# A nanobody interface on an excisionase-family DNA-binding protein

The surface covered by the binder was made up of short stretches of helix and their adjoining loops, with nonpolar and aromatic side chains lying among charged ones. It belonged to a DNA binding domain-containing protein of the excisionase family from Micromonosporaceae, of which the sequence used may represent a single domain. The binder was a nanobody (VHH).

Target sequence: MQSLSSNRAIPDPAAEPTITVKRAALVLGISIRHAYVAAERGDLPSIRVGRKVVVPTARFLAKYDLDDTSSAPTAA

Starting nanobody: QVQLQESGGGLVQAGGSLRLSCAASGQISRIKAYGWFRQAPGKEREFVALIFVRPGTAYYADSVQGRFTISRDNAETTVYLQMNSLKPEDTAVYYCAASRGPALTSPDDVDYWGQGTQVTVSS

The two are predicted to dock like this:
């Protein structure tokens, strides 16, 4: 069993249409505090769903130039 | 492939300021983030600051937040680190770093290193 909070891999928007702010922080390698500040400033795409703040995965990847529309390799 | 060359290091008194530059050249189109690390004698290389090429946001280690500013000049392919209110604990060799993404806060994330520039802050 793996912890989703530890996952630093670039998420697949088809499998994970949203991710947590914590997960976005792990992907970018920044602190959770910095990720929440980024969300407040509009530097990290976020939406409120009930009491939660989540990150729309496709918008996140596009904003940071991490989606595969650029033909970037996904293997290594 | 990608070369990073730092400049601007030197000796400065505590409370002073210094600006480091890092010229990037080569095949830089796939770089997602630039940053700075530093290494004091007898210590491991530690993260200082990063800037994402897109969307241009910057993040800092807690120890330098509010005193250091990373910025970038796209036209010249140069990354800067403005260091204000310097303290003796900031004394280190400073390394420019680049990553093809997405993270740049650990030495293991770094794809390209500069050669380093010495910063010495005297009391």
């Amino acid at each position: 069993m793996q912890s989703l909070s530890s996952n630093r891999a670039i998420p697949d928007p088809a499998a994970e249409p949203t991710i947590t702010v914590k997960r976005a922080a792990l992907v970018l390698g920044i602190s959770i505090r910095h990720a929440y500040v980024a969300a407040e400033r509009g530097d990290l795409p976020s939406i409120r769903v009930g009491r939660k703040v989540v990150v729309p995965t496709a918008r996140f990847l596009a904003k940071y130039d991490l989606d595969d529309t650029s033909s970037a390799p996904t293997a290594a | 492939q990608v070369q990073l060359q730092e400049s601007g290091g030197g000796l400065v008194q505590a409370g002073g300021s210094l600006r480091l530059s890092c010229a990037a050249s080569g095949q830089i189109s796939r770089i997602k983030a630039y940053g700075w690390f530093r290494q004091a004698p007898g210590k491991e290389r530690e993260f200082v600051a990063l800037i994402f090429v897109r969307p241009g946001t910057a993040y800092y280690a807690d120890s330098v937040q509010g005193r250091f500013t990373i910025s970038r000049d796209n036209a010249e392919t140069t990354v800067y680190l403005q260091m204000n209110s310097l303290k003796p604990e900031d004394t280190a060799v400073y390394y420019c770093a680049a990553s093809r993404g997405p993270a740049l806060t650990s030495p293991d994330d770094v794809d390209y290193w500069g050669q380093g520039t010495q910063v010495t802050v005297s009391s």

All structures and outcomes were computational predictions, and binding was never measured. Residues were numbered sequentially along each chain, without an antibody numbering scheme. A script chose the mutations, and each variant was built on and compared with the incumbent, the best design up to that point.

## The CDR2 and CDR3 contact surfaces

The first variant combined R54K in CDR2 with S106R in CDR3. Binder R54 had formed a hydrogen bond to the backbone of target A62 and a salt bridge with target D65, whereas S106 had no consistent partner. Predicted affinity was higher, and both mutations were carried forward. K54 kept the hydrogen bond and lay against target K63 and D65 without the salt bridge, while R106 reached target R8 despite their like charges. The added packing may have outweighed the electrostatic cost, but neither mutation could be credited separately.

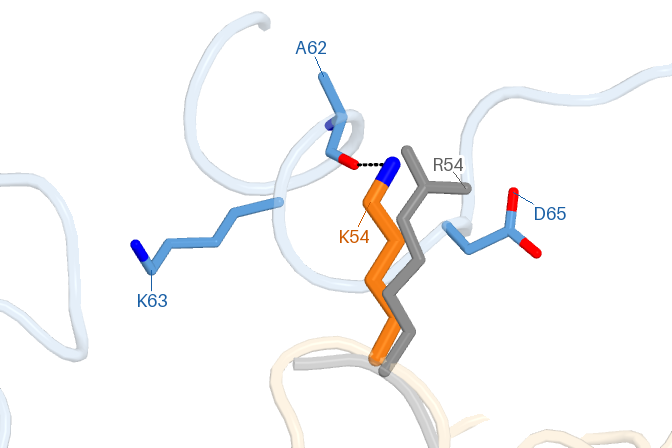
The R54K site with target A62, K63 and D65, showing the old side chain in gray, the new one in orange and the target residues in blue. Each close-up shows one of several predicted models, with close polar atoms joined by dashes; some don't hold up in repeat predictions, and the text doesn't count them.

R100Y and A103Y placed two tyrosines in CDR3. Binder R100 had made no persistent contact, and A103 had only grazed target R8, V27, L28 and G29. The variant ranked far lower. It could not be placed reliably on the target, so no new contacts could be assigned. A ring might have crowded the space around position 103, although a contribution from R100Y could not be excluded.

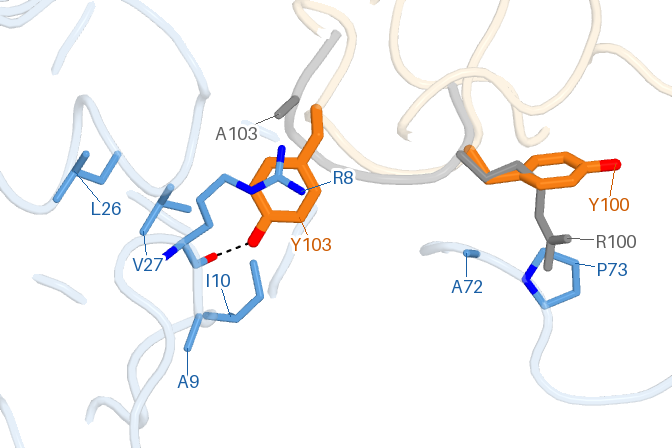
A103Y and R100Y, with target residues including R8, I10, L26 and V27.

In CDR2, F52V replaced a phenylalanine that rested against target L28 and Y64. Much lower predicted affinity followed. Valine reached only Y64, and two interactions elsewhere disappeared: a salt bridge from binder framework residue D62 to target R33, and a contact between binder P102 and target I10. The short side chain probably could not span this hydrophobic patch.

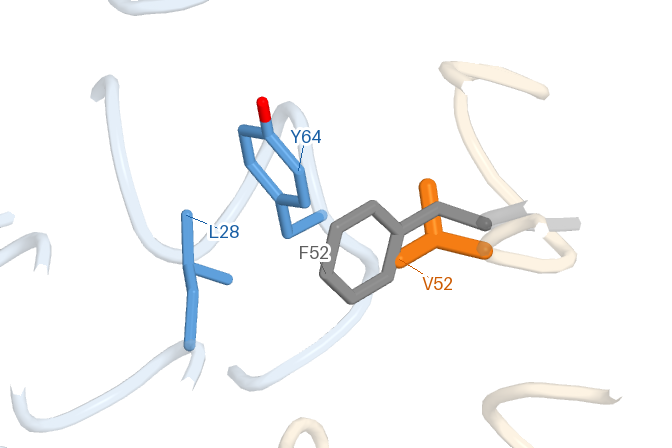
F52V beside target L28 and Y64.

P102M altered a CDR3 proline that sat against target I10, V27 and L66. This design ranked well below the incumbent, and its binding geometry was uncertain. Proline both restricts the backbone and offers a compact nonpolar surface, and a long, flexible methionine may have been a poor substitute in either role.

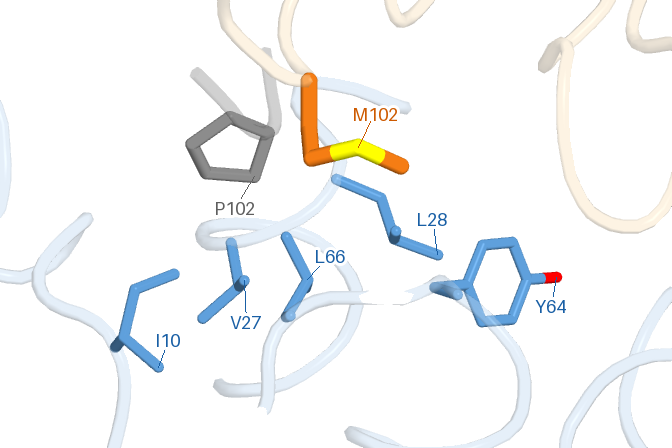
P102M among target I10, V27, L28, Y64 and L66.

The CDR2 proline, which contacted target K63 and Y64, was changed by P55G. Predicted affinity was far lower. Glycine held no lasting contact with the target, and the salt bridge between binder D62 and target R33 was lost. Removing the ring likely cost packing surface and may also have loosened the loop.

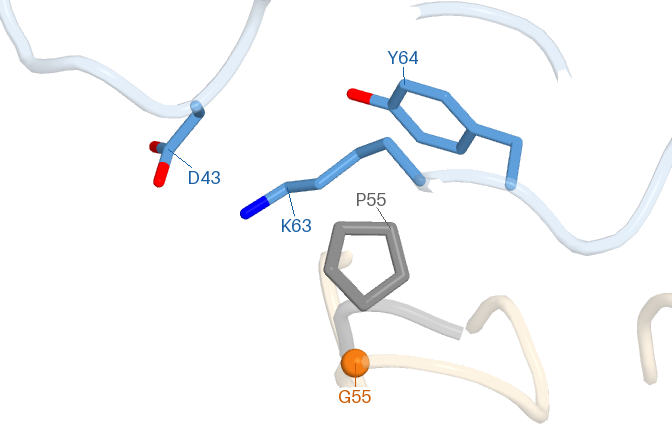
P55G with target D43, K63 and Y64.

## Polar contacts around target R8, G29 and D43

R100F and R106Y exchanged two CDR3 arginines for aromatic residues. Only R106 had a regular partner, target R8. The pair ranked much lower. Y106 still lay against R8, and F100, like the arginine before it, did not engage the target. The contacts did not explain the result, but removing a like-charge pairing was evidently no guarantee of improvement.

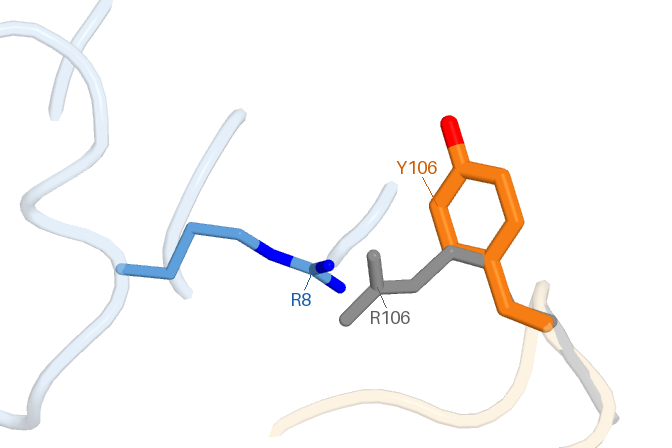
R106Y next to target R8.

Another variant joined T105H to R106W. Binder T105 had touched target G29 and hydrogen-bonded to its backbone, while R106 had leaned on target R8. Here predicted affinity was far below that of the incumbent. H105 stayed against G29 without the hydrogen bond, and W106 made only glancing contact with R8. Either loss could have weakened the hold of CDR3.

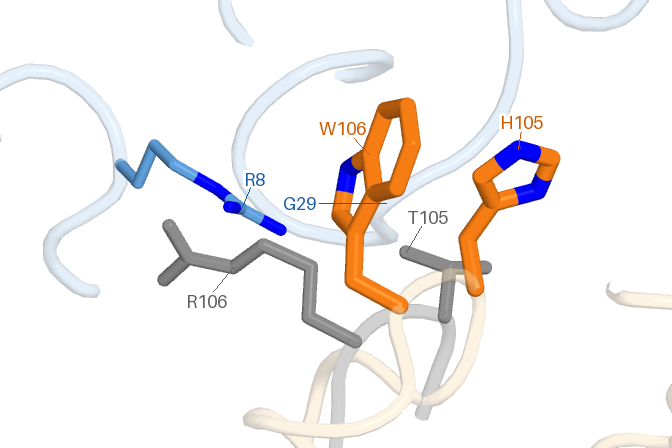
T105H and R106W with target R8 and G29.

T57P and D109V affected both loops, at a CDR2 threonine that adjoined target D43 and a CDR3 aspartate that formed a salt bridge with target R8. The variant ranked far lower and yielded no dependable model of the complex. Valine could not supply the negative charge, and proline might have distorted CDR2, but the two effects were not separated.

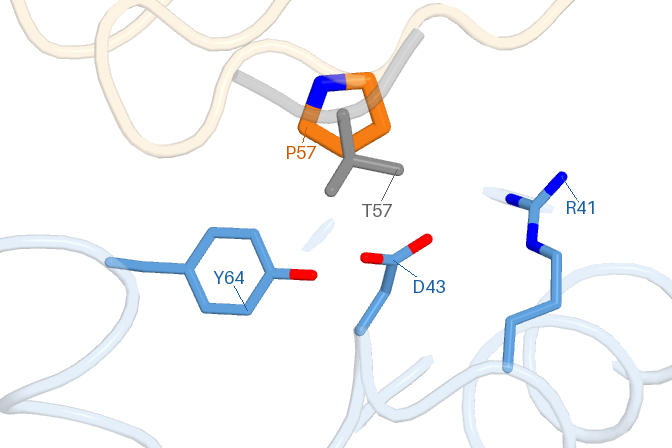
T57P near target R41, D43 and Y64.

T105Q, made alone, replaced the threonine that hydrogen-bonded to the backbone of target G29. Its predicted affinity was lower. Glutamine, like histidine earlier, preserved the contact with G29 but lost the bond. Both replacements are capable of hydrogen bonding, which suggested that the short reach of the threonine hydroxyl mattered more than polarity in general.

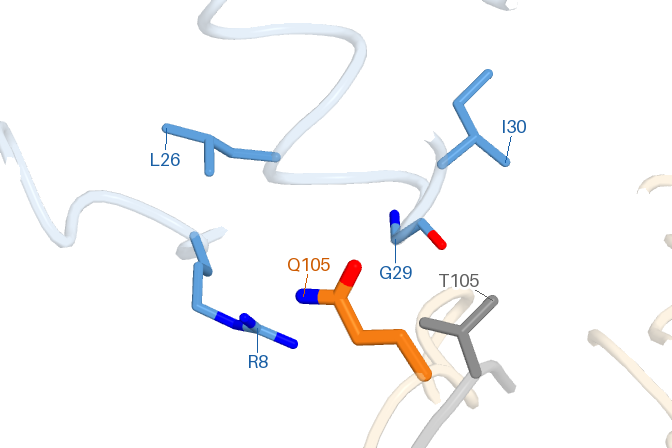
T105Q with target R8, L26, G29 and I30.

With T57N, the binder threonine beside target D43 became an asparagine. The variant ranked higher and became the incumbent. N57 remained against D43 and added a hydrogen bond to target Y64. Nearby, binder K32 gained contact with target L66 and binder F52 with target I30, while binder P102 exchanged target I10 for L28. The amide probably reached a partner that threonine could not, and the accompanying shifts may also have helped.

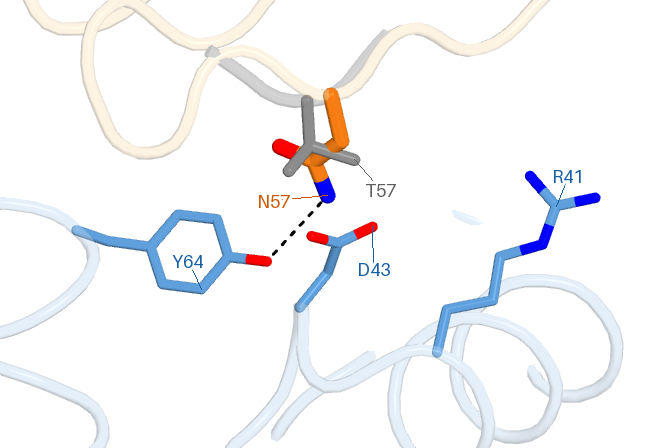
T57N alongside target R41, D43 and Y64.

## The hydrophobic patch and its flanks

F52R and Y59L replaced two aromatic residues of CDR2. Binder F52 had covered target L28, I30 and Y64, and Y59 had rested on target I30 and H34. Together the mutations gave much lower predicted affinity. L59 retained both partners, while R52 kept L28 and Y64 and hydrogen-bonded to the L28 backbone, but lost I30. Among other shifts, binder R30 met target S71 and binder N57 parted from target D43. Placing a charge on a nonpolar patch plausibly cost more than the hydrogen bond returned, although Y59L may have shared responsibility.

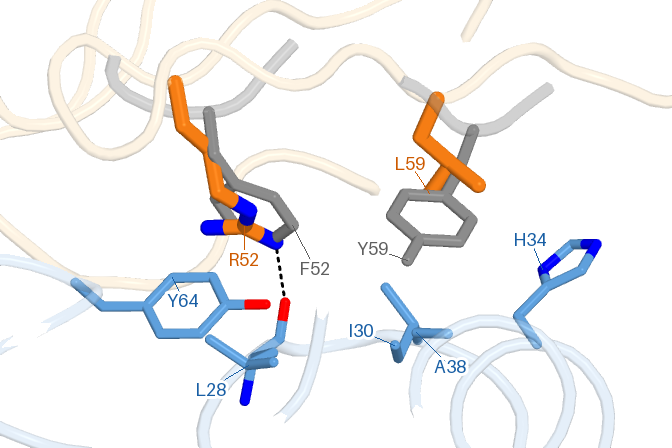
F52R and Y59L with target L28, I30, H34, A38 and Y64.

K32L in CDR1 was paired with R106Y in CDR3. Binder K32 had held target D65 through both a salt bridge and a backbone hydrogen bond and had also touched target L66, while R106 had contacted target R8. The design ranked far lower, with no trustworthy placement on the target. A leucine side chain can make neither polar interaction with D65, which offered a likely explanation, though one confounded by the second mutation.

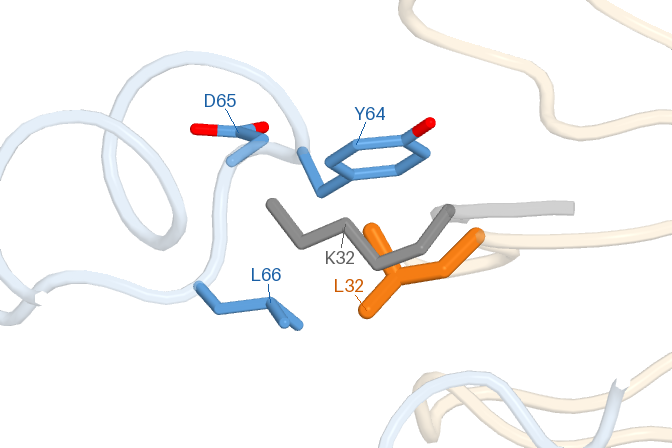
K32L near target Y64, D65 and L66.

R106Y was then made by itself, again replacing the arginine beside target R8. Predicted affinity was lower, and the tyrosine merely brushed R8. Arginine side chains can stack despite their shared charge, and such a pairing may have suited this site better than either aromatic residue tried. Because the decline was smaller than for the preceding pair, K32L appeared to have carried a cost of its own.

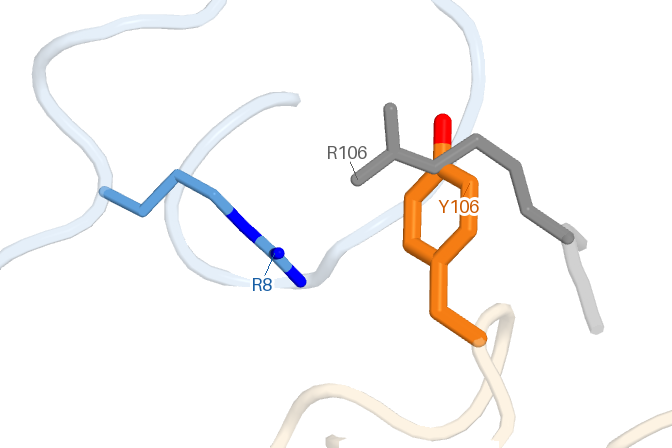
R106Y and the neighboring target R8.

F52W enlarged the binder ring that lay across target L28, I30 and Y64. This variant had higher predicted affinity and replaced the incumbent. Tryptophan kept the same partners, and binder Y59 gained a hydrogen bond to the backbone of target S31. Contacts from binder K32 to target L66 and from binder K54 to target Y64 were lost. The broader ring probably filled the patch more completely, a reading consistent with the declines in the variants bearing a small valine or a charged arginine there.

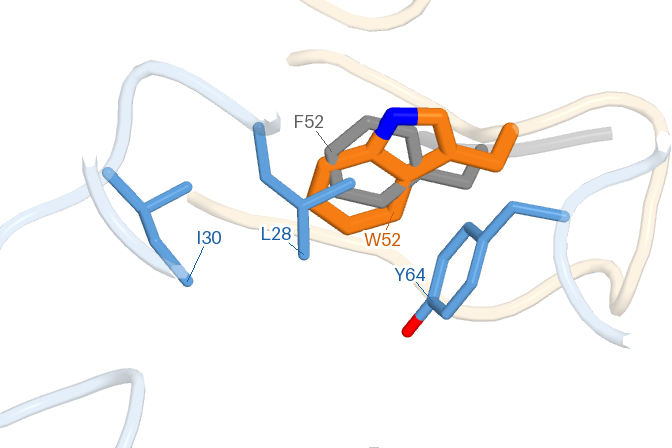
F52W against target L28, I30 and Y64.

## The segment from target A62 to L66

K54F was introduced together with L104G. Binder K54 had hydrogen-bonded to the backbone of target A62 and lain against target D65, whereas L104 had only skimmed target L28. The variant ranked much lower, and its orientation on the target was unresolved. Phenylalanine lacks the side-chain donor shared by lysine and arginine, and glycine may have made CDR3 more flexible, so either mutation could have been responsible.

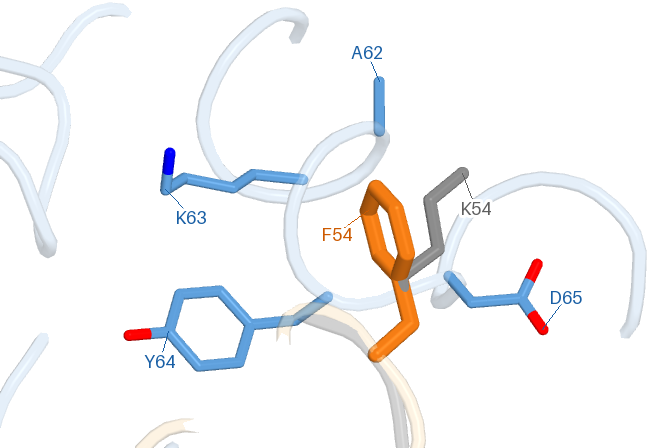
K54F, with the variant superimposed on the earlier design's pose, beside target A62, K63, Y64 and D65.

P55D and D109E changed the binder proline adjoining target K63 and Y64 and the binder aspartate paired with target R8. The result was far lower predicted affinity. D55 formed a salt bridge with K63 but left Y64, and E109 had no stable partner. Binder N57 also lost its hydrogen bond to target Y64, while binder A103 gained contact with target L28. The new charge pair apparently failed to offset the losses at Y64 and R8, and conserving the charge at position 109 did not preserve its salt bridge in this variant.

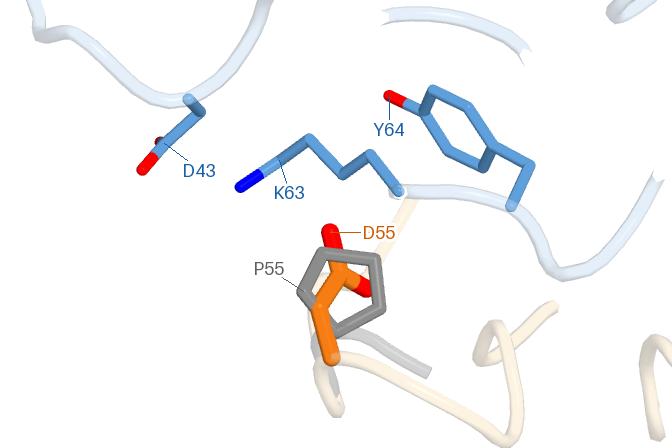
P55D with target D43, K63 and Y64.

K32R substituted arginine for the lysine that engaged the side chain and backbone of target D65. The ranking was essentially unchanged, and the incumbent was retained. R32 reproduced the salt bridge and hydrogen bond and added packing against target D65 and L66. The polar interactions, available to either basic residue, seemed to matter more than the extra surface.

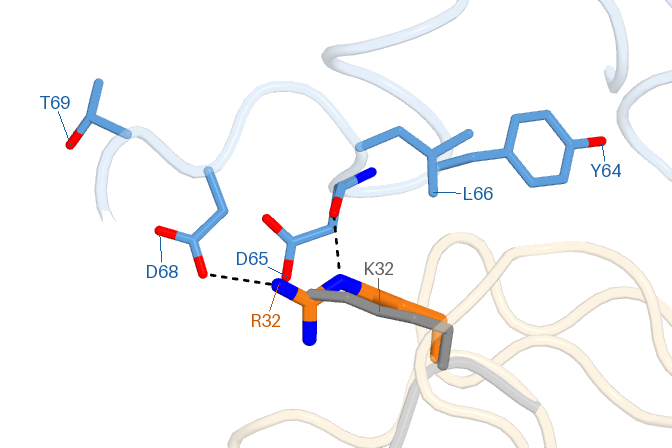
K32R with target residues including Y64, D65 and L66.

## The complete interface

The best design overall was the F52W variant, which also carried R54K, T57N and S106R. It ranked far higher than the starting nanobody, and its interface was predicted with confidence.

Final nanobody: QVQLQESGGGLVQAGGSLRLSCAASGQISRIKAYGWFRQAPGKEREFVALIWVKPGNAYYADSVQGRFTISRDNAETTVYLQMNSLKPEDTAVYYCAASRGPALTRPDDVDYWGQGTQVTVSS

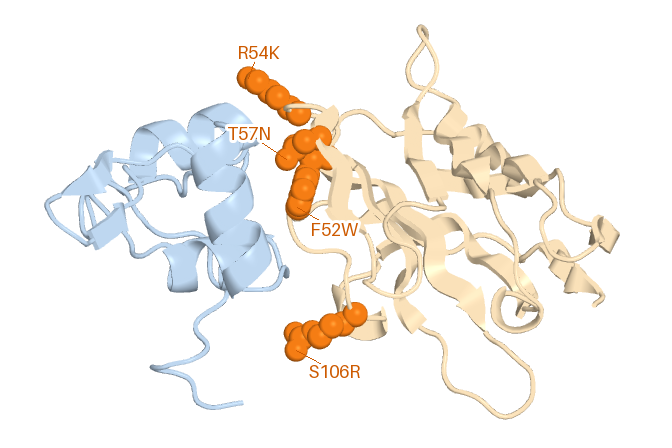
The whole final complex, with the target in pale blue, the binder in pale orange and the side chains that differ from the start as orange spheres.

The predictions favored a large aromatic side chain at binder position 52, with tryptophan the best of those tried, to cover target L28, I30 and Y64. They also favored asparagine at 57, which hydrogen-bonded to the same Y64. Prolines were preferred at 55, against target K63 and Y64, and at 102, against target V27 and L66. Binder Y59 extended this surface to target I30, S31 and H34, although it was never varied alone.

Around that center, the models favored a basic residue at binder position 32 for target D65, threonine at 105 for the backbone of target G29, and arginine over tyrosine at 106 beside target R8. The best design also kept a hydrogen-bond donor at 54 for target A62 and aspartate at 109 for target R8, both tested only in paired mutations, along with an untested salt bridge from binder D62 to target R33. On these predictions, the changes to avoid were shrinking the side chain at 52, replacing either proline and giving up the hydrogen bond at 105. Less certainly, because they came only in pairs, so were a charge at 52, aromatic residues at 100 or 103, and nonpolar residues at 32, 54 or 109.